# Fitting a nanobody to an aromatic patch with an acidic rim

How does a binder cover exposed aromatic rings while also satisfying the charged groups around them? That is the problem posed by this site on a DUF6292 domain-containing protein from Pseudonocardiaceae, where strands carrying tryptophan and tyrosine lie among glutamates and proline-rich loops. Every structure and binding outcome here is computed rather than measured.

Target sequence: MKPDPGHVEATALRDYVETVAELLRVEPAASWSEPGSPSTAYIALAARHAGRFLMLQWTADSGWSLAVEPDGAEEPAVLARWPEPARPRPAVVARRVHEALTEAASHAKGSTHEPDSR

Starting nanobody: QVQLQESGGGLVQPGGSLRLSCAASGFTLSDVGMSWVRQAPGEGREWVSTIKGGDGSIYYADSVEGRFTIARDNVKNTLYLLMDSLKSDDTAVYYCARMARGPDGYLRMYWGQGTQVTVSS

Co-folded model of the target and the binder:
Amino acid sequence: MKPDPGHVEATALRDYVETVAELLRVEPAASWSEPGSPSTAYIALAARHAGRFLMLQWTADSGWSLAVEPDGAEEPAVLARWPEPARPRPAVVARRVHEALTEAASHAKGSTHEPDSR
Amino acid sequence: QVQLQESGGGLVQPGGSLRLSCAASGFTLSDVGMSWVRQAPGEGREWVSTIKGGDGSIYYADSVEGRFTIARDNVKNTLYLLMDSLKSDDTAVYYCARMARGPDGYLRMYWGQGTQVTVSS
């Protein structure tokens, strides 16, 4: 009684996505994945941008991206994309996401990081 | 147009029961994964339960397993969450969410408006 290849792929994908979620301090239950052509995943983030929740999206073809949750059927606004490699180690994903969140927070304040000259 | 409309929330005592409903239009519930997700004030979103499209495999978060039951009625195209043994920690807005691939291949969650459940002693 071997699991079929689809079950093995689904389990491995779920484990990968849950590891990314854990490194981002997201409950694994707030992550979802689905094998297919291409495989895809979604992680709900607690962070906000301009009053809207953020999310992570992934496909095997396009890699990870950080986006704003859409309102209804609109296309999500993408804040950052990481197409290469499409499936990096979870620690790489977590680092990129943290950097992008820091950058987005800086732009939301309208500062260039530091007013010079005092 | 795809729409999800939650109802059945309200104020209930600890130990009480509620049935939440999510009427779906613009798609067939059994074709896609459907979830209940909840959010308490000031907190992140917490997944509660999922029923998959097709074979109808069912999953629960540990915090609700044994107390909550997800079900769907394919004739009415309606998703339910039957909640028993309610506790104050269950107080939240409950959202019905459709998990489906878009035409671009991304898994997306499509949310309803939510229904408030308040469990107060």
């Amino acid at each position: 009684m071997k699991p079929d290849p689809g079950h093995v792929e689904a389990t491995a994908l779920r484990d990968y996505v849950e590891t990314v979620a854990e490194l981002l301090r997201v409950e694994p239950a707030a992550s979802w994945s689905e094998p297919g052509s291409p495989s895809t995943a979604y992680i709900a983030l607690a962070a906000r941008h301009a009053g809207r929740f953020l999310m992570l999206q992934w496909t095997a073809d396009s890699g990870w991206s950080l986006a704003v949750e859409p309102d209804g059927a609109e296309e999500p606004a993408v804040l950052a994309r990481w197409p290469e490699p499409a499936r990096p180690r979870p620690a790489v994903v977590a680092r990129r996401v943290h950097e992008a969140l820091t950058e987005a927070a800086s732009h939301a304040k309208g500062s260039t990081h530091e007013p010079d000259s005092r | 147009q795809v729409q999800l409309q939650e109802s059945g929330g309200g104020l209930v005592q600890p130990g009480g029961s509620l049935r939440l409903s999510c009427a779906a239009s613009g798609f067939t519930l059994s074709d896609v994964g459907m979830s209940w997700v909840r959010q308490a004030p000031g907190e992140g979103r917490e997944w509660v339960s999922t029923i998959k499209g097709g074979d109808g495999s069912i999953y629960y978060a540990d915090s609700v397993e044994g107390r909550f039951t997800i079900a769907r009625d394919n004739v009415k195209n309606t998703l339910y969450l039957l909640m028993d043994s309610l506790k104050s920690d269950d107080t939240a807005v409950y959202y019905c969410a459709r998990m489906a691939r878009g035409p671009d291949g991304y898994l997306r969650m499509y949310w309803g408006q939510g229904t408030q459940v308040t469990v107060s002693s």

Numbering runs sequentially along each chain, with no antibody scheme, and residues are the binder's unless marked as the target's. Each round makes replacements in the best design so far, called the reference, and only improvements carry forward.

## CDR3 and its neighbours

Q: Round 1 combines T50F and R101L. Thr50 in CDR2 grazes target Trp32. Arg101 in CDR3 forms a salt bridge with target Glu34, hydrogen-bonds to the nearby backbone and rests on target Thr40. Is the pair harmful or helpful to the complex?

A: Very harmful, the prediction says. No reliable binding pose emerges. Lost polar contacts or crowding by the new ring could each be responsible.

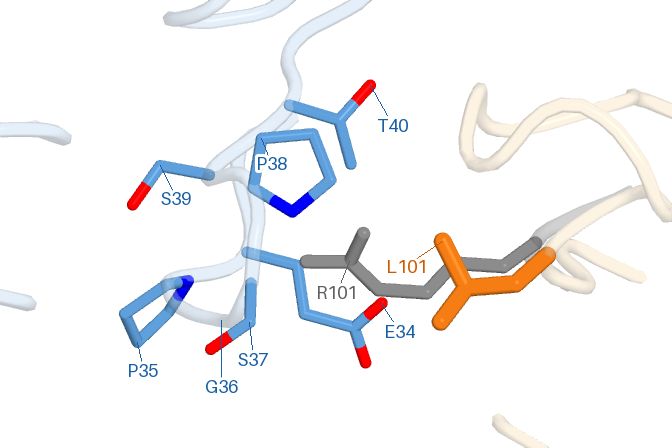
R101L is laid onto the reference pose near target Glu34, Pro38 and Thr40, with the old side chain gray, the new one orange and target residues blue. These views use one predicted model apiece and draw its polar contacts as dashes; the text goes by what most predictions agree on, which may be fewer bonds.

Q: Met109 lies against target Trp32 and Tyr42. Would M109A, in round 2, strengthen the binder's grip?

A: No, the predicted grip weakens, and the binder's placement becomes uncertain. Alanine is probably too short to cover the rings that flexible methionine reaches.

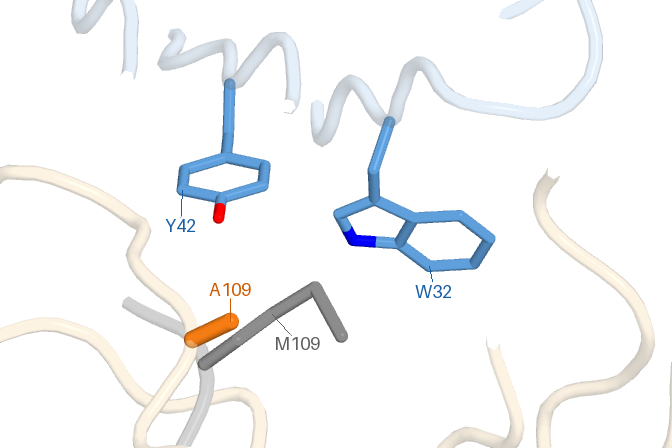
M109A is shown beside target Trp32 and Tyr42.

Q: Round 3 tries R101W alone, replacing the arginine paired with target Glu34. In which direction does binding move?

A: Sharply downward in the model, with no dependable pose. Tryptophan cannot supply the salt bridge, and its bulk probably fits poorly against this target loop.

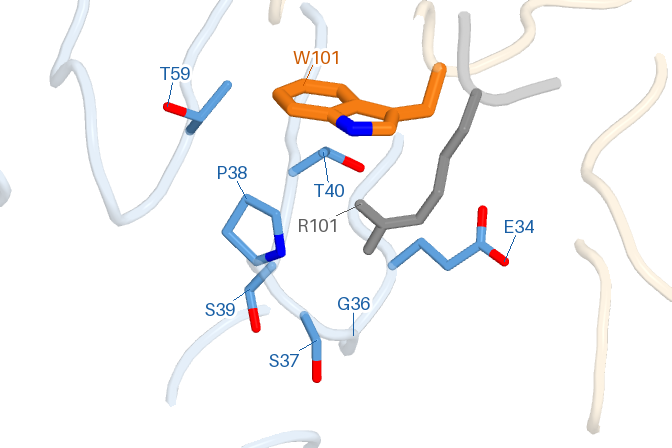
R101W appears with target Glu34, Pro38 and Thr40.

Q: Round 4 brings G54F, R101A and Y106F. Gly54 has no stable contact, Arg101 pairs with target Glu34, and Tyr106 lies along target Gln57, Trp58 and Thr59. Is this variant an improvement?

A: Yes, a predicted improvement, and it becomes the reference. Phe54 reaches target Ala10, Phe106 keeps the tyrosine's partners, and Ala101 makes no lasting contact. Leu107's backbone hydrogen bond moves from target Thr40 to target Gln57, while Trp47 and Arg108 gain contacts. Added nonpolar packing may outweigh the lost salt bridge, though no single replacement can take the credit.

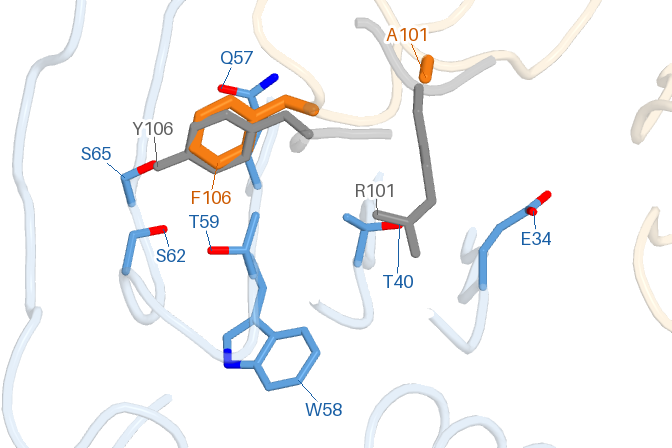
Y106F and R101A are shown with target Glu34, Gln57, Trp58 and Thr59.

## Around the target's aromatic strands

Q: Round 5 tests S35M, F106Y and L107Q. Ser35 brushes target Ala29 and Trp32, Phe106 lies along target Gln57 to Thr59, and Leu107 nestles among residues including target Trp32, Thr40 and Tyr42. Is the effect on affinity positive, negative or null?

A: Strongly negative, as computed, with no convincing pose. Putting a polar amide in leucine's place is a plausible cost, as is crowding at position 35.

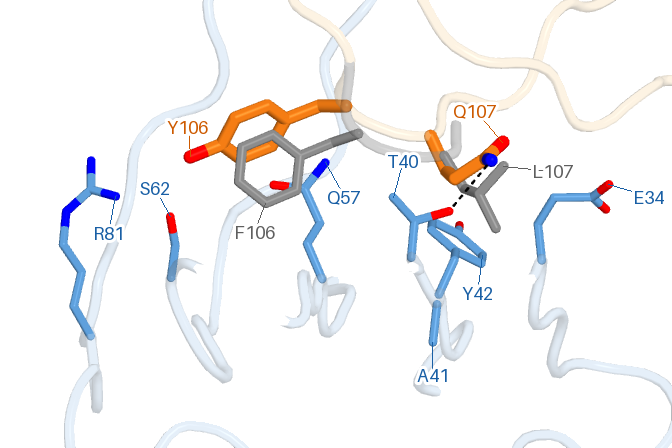
L107Q and F106Y appear near target Thr40, Tyr42 and Gln57.

Q: Round 6 pairs S35L with K52N. Ser35 sits at the edge of target Trp32. Lys52 touches that residue, forms a salt bridge with target Glu18 and hydrogen-bonds to the backbone of target Pro28 and Ser31. Does the pair leave binding intact?

A: No, predicted binding is badly impaired, and the pose is unresolved. Asparagine lacks lysine's reach and charge, which may matter, although leucine could also be too large.

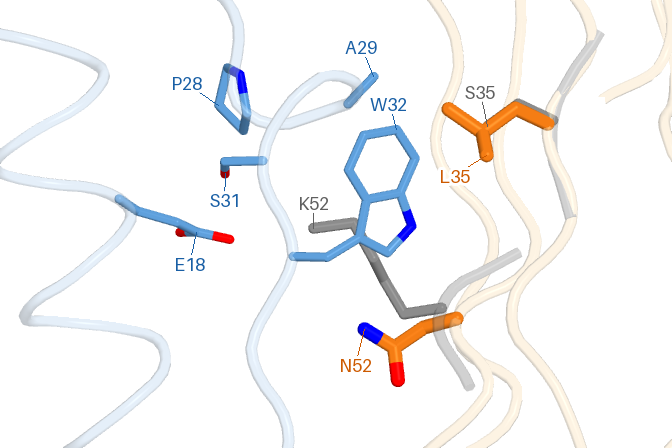
K52N and S35L are overlaid on the reference pose near target Glu18, Pro28 and Trp32.

Q: Met99 and Leu107 both contact target Trp32 and Tyr42. Are M99W and L107Y, in round 7, harmful or helpful?

A: Very harmful in the model. The binder shifts, with Trp99 spreading onto target Ala30 and Ser31, while Tyr107 keeps only target Trp32 among leucine's partners. The larger rings seem to push the binder out of its seat.

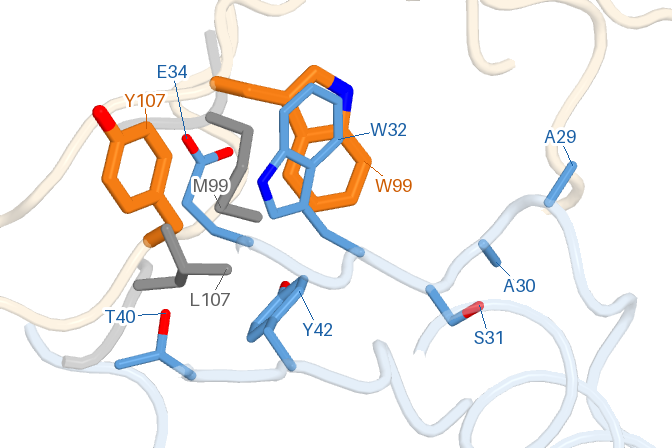
L107Y and M99W are shown around target Trp32, Thr40 and Tyr42.

Q: Round 8 introduces D55M and R108Q. Asp55 forms a salt bridge with target Arg14, while Arg108 touches target Pro70 and Pro76 and hydrogen-bonds to the backbone of target Glu74. Would these replacements strengthen the grip?

A: No, predicted binding stays roughly where it was, and the reference stands. Met55 finds no steady partner, and Gln108 retains only target Pro70. The lost polar contacts may be worth little, perhaps because water competes for them.

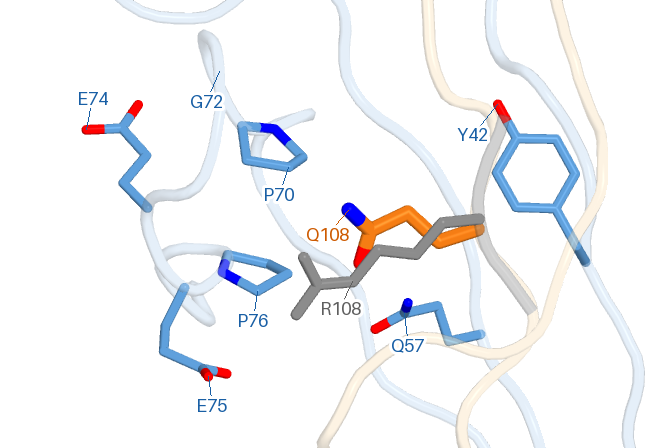
R108Q appears beside target Pro70, Glu74 and Pro76.

Q: Round 9 makes K52P, F54D and M99R. Lys52 pairs with target Glu18, Phe54 touches target Ala10, and Met99 covers target Trp32 and Tyr42. Which way does binding go?

A: Steeply downward, by prediction, and no trustworthy pose remains. Proline removes a salt bridge and may distort CDR2, while the other replacements put charges where nonpolar contacts were. Any of these could contribute.

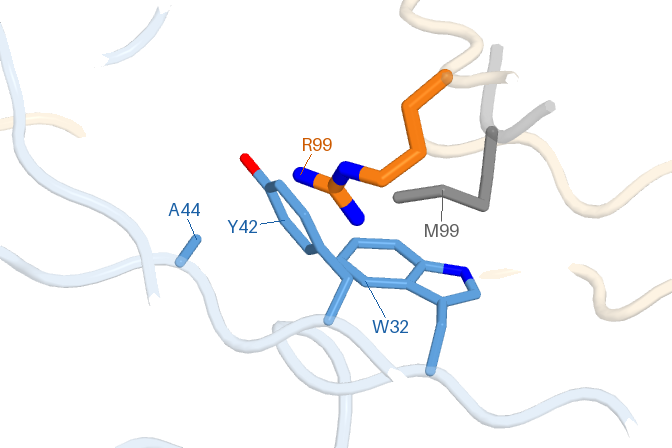
M99R is laid onto the reference pose by target Trp32, Tyr42 and Ala44.

Q: Round 10 tries Y59F, F106M and L107I. Tyr59 skims target Pro28 and Ala29, Phe106 rests along target Gln57 to Thr59, and Leu107 contacts both target Trp32 and Tyr42. Does this improve binding?

A: No, it is a large predicted regression, without a settled pose. All the new side chains are hydrophobic, which suggests that shape, or the tyrosine hydroxyl, matters beyond greasiness.

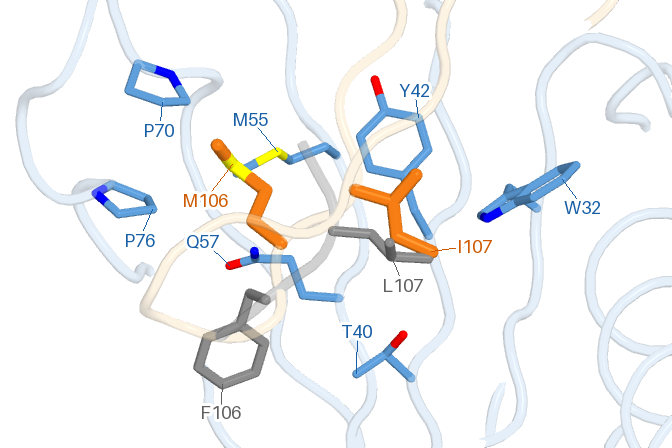
L107I and F106M are shown with target Trp32, Tyr42 and Gln57.

## The tip of CDR3

Q: Ala101 has no steady contact with the target. In round 11, is the effect of A101R on affinity positive, negative or null?

A: Positive, as modelled, and this becomes the reference. Arg101 regains its salt bridge with target Glu34, hydrogen-bonds to the backbone of target Pro35 and Pro38, and leans on target Thr40. Leu107 loses its backbone bond to target Gln57. Arginine probably suits this spot because its charged tip can serve a carboxylate and backbone carbonyls at once. Round 4 therefore seems to gain despite R101A.

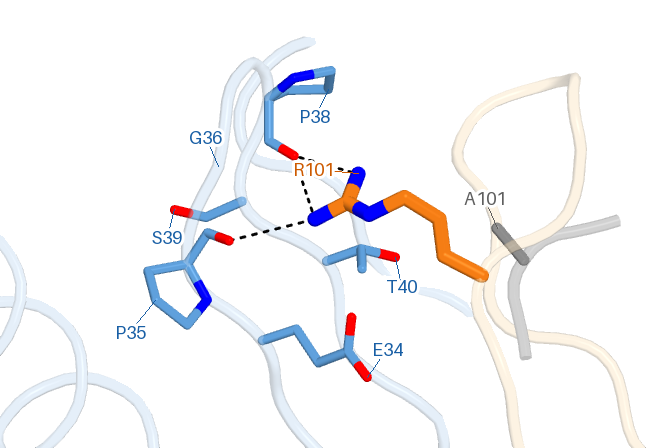
A101R appears with target Glu34, Pro35, Pro38 and Thr40.

Q: Round 12 combines G102L and D104N, at positions that make no consistent contact with the target. Do they leave binding intact?

A: Yes, and predicted binding improves, so both join the reference. Neither new side chain engages the target, so direct contacts do not explain the gain. Elsewhere, the Gly105 backbone gains a hydrogen bond to target Thr40, and Arg108 gains one to the backbone of target Gly72. A change in loop shape, or less negative charge near an acidic target, might be responsible.

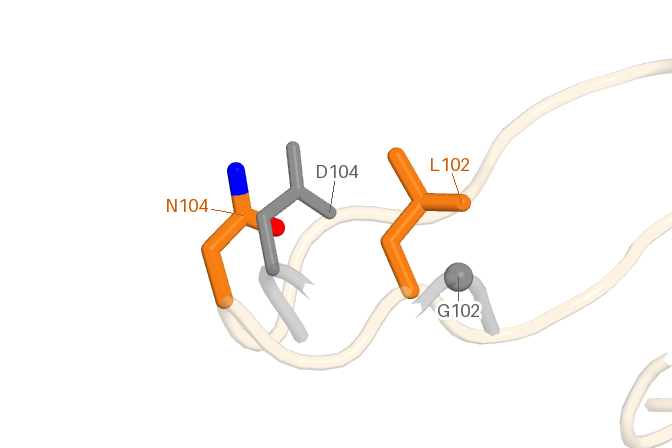
D104N and G102L are shown with no target residue close enough to draw.

Q: Round 13 makes G105T and F106S. Gly105 bonds through its backbone to target Thr40, and Phe106 presses against target Gln57 and Thr59. Is the pair harmful or helpful?

A: Severely harmful in the prediction, which cannot place the binder reliably. Threonine may strain a turn that glycine allows, and serine offers little of the ring's packing surface.

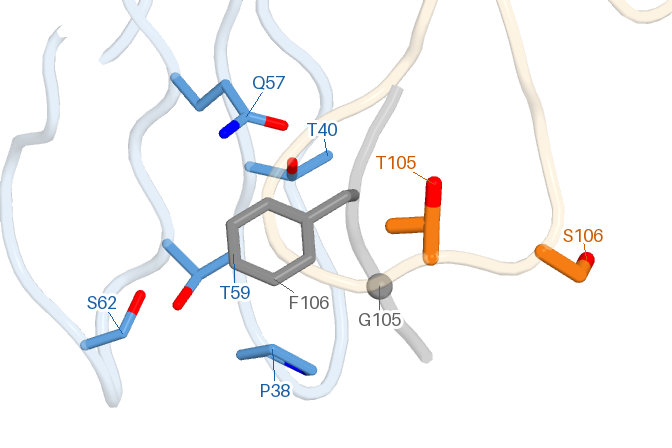
F106S and G105T are overlaid on the reference pose near target Thr40, Gln57 and Thr59.

## CDR1, CDR2 and the flank of CDR3

Q: Round 14 tests G53S, F54G and F106Y. Gly53 has no regular partner, Phe54 contacts target Ala10 and Pro35, and Phe106 contacts target Gln57 and Thr59. Would these tighten the grip?

A: No, the computed grip is far weaker. Ser53 only grazes target Glu34, Gly54 loses the ring's contacts, and Tyr106 keeps the same partners. Framework Trp47 also leaves target Trp32. Lost packing is a likely contributor.

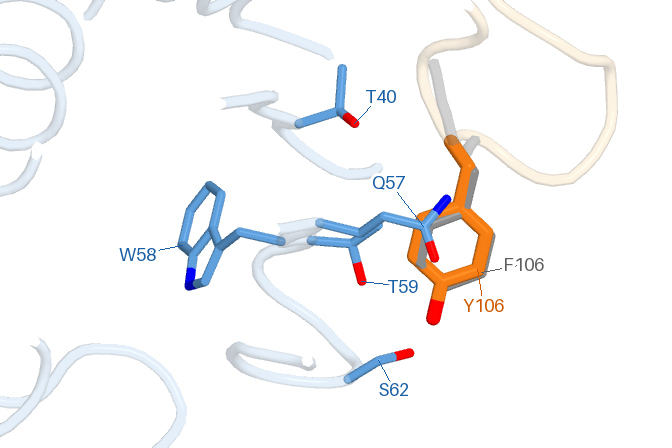
F106Y appears beside target Gln57, Trp58 and Thr59.

Q: Round 15 puts V32L and S35N into CDR1. Val32 sits against target Trp32 and Glu34, and Ser35 lightly touches target Ala29 and Trp32. In which direction does binding change?

A: Downward, the model says. Leu32 keeps only target Glu34, while Asn35 meets target Trp32. Trp111 gains a hydrogen bond to target Glu69, but Thr50 loses target Ala29 and Lys52 loses its salt bridge with target Glu18. Extra bulk in CDR1 may unsettle CDR2.

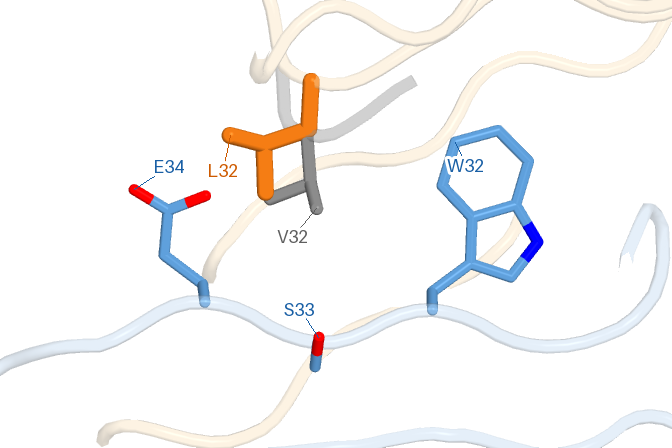
V32L is shown with target Trp32, Ser33 and Glu34.

Q: Round 16 makes just F54G and F106Y, changing the ring on target Ala10 and Pro35 and the ring on target Gln57 and Thr59. Is this an improvement?

A: No, it is a large predicted regression, so the loss in round 14 does not require G53S. Gly54 again lacks contacts and Tyr106 keeps its neighbours, while Arg45 and Arg108 each lose a hydrogen bond to the target backbone. The missing ring is the more visible explanation, but a cost from the added hydroxyl cannot be excluded.

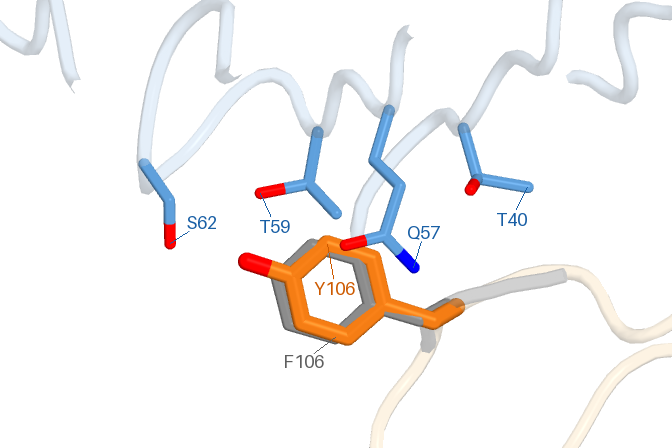
F106Y appears with target Thr40, Gln57, Thr59 and Ser62.

Q: Round 17 combines T50S, Y59H and R108K. Thr50 contacts target Ala29 and Trp32, Tyr59 hydrogen-bonds to target Glu18, and Arg108 bonds to the backbone of target Gly72 and Glu74. Is the effect on affinity positive, negative or null?

A: Negative, as predicted. Ser50 loses target Trp32, His59 loses target Glu18, and Lys108 loses target Glu74. The Lys52 salt bridge goes too. Each replacement is fairly conservative, but small losses of reach probably add up.

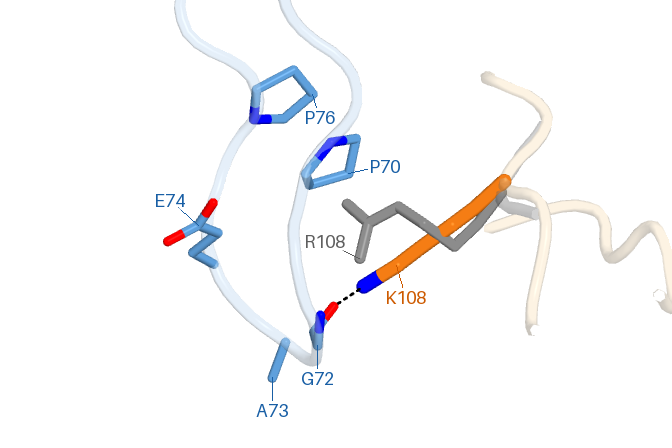
R108K is shown near target Pro70, Gly72 and Glu74.

## The whole interface

The best design is the reference from round 12, carrying G54F, G102L, D104N and Y106F, with Arg101 restored. It is predicted to bind far better than the starting nanobody, and its interface is modelled with confidence.

Final sequence: QVQLQESGGGLVQPGGSLRLSCAASGFTLSDVGMSWVRQAPGEGREWVSTIKGFDGSIYYADSVEGRFTIARDNVKNTLYLLMDSLKSDDTAVYYCARMARLPNGFLRMYWGQGTQVTVSS

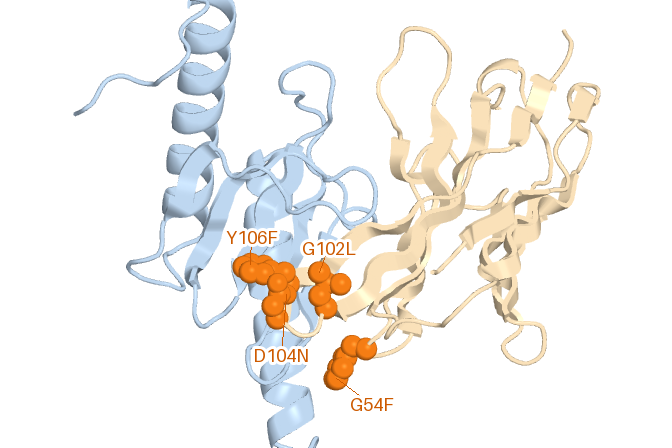
The final complex has the target in pale blue and the binder in pale orange, with side chains that differ from the start as orange spheres.

What does this target want? Over target Trp32 and Tyr42, the predictions favor moderately sized nonpolar side chains: Val32, Met99, Leu107 and Met109, supported by framework Trp47. Around that patch, they favor long, positive side chains that reach glutamates, with Arg101 at target Glu34 and Lys52 at target Glu18. Only Arg101 and Met109 are backed by single replacements, so the other preferences are less certain.

The predictions also favor Phe54 and Phe106 together, and Leu102 with Asn104 beside a retained Gly105. Thr50 and Tyr59 appear worth keeping, whereas Asp55 and Arg108 tolerate at least one joint change. The computed losses argue against bulky hydrophobic residues at position 101, shortening Met109, enlarging Ser35, and placing large rings or polar groups at positions 99 and 107.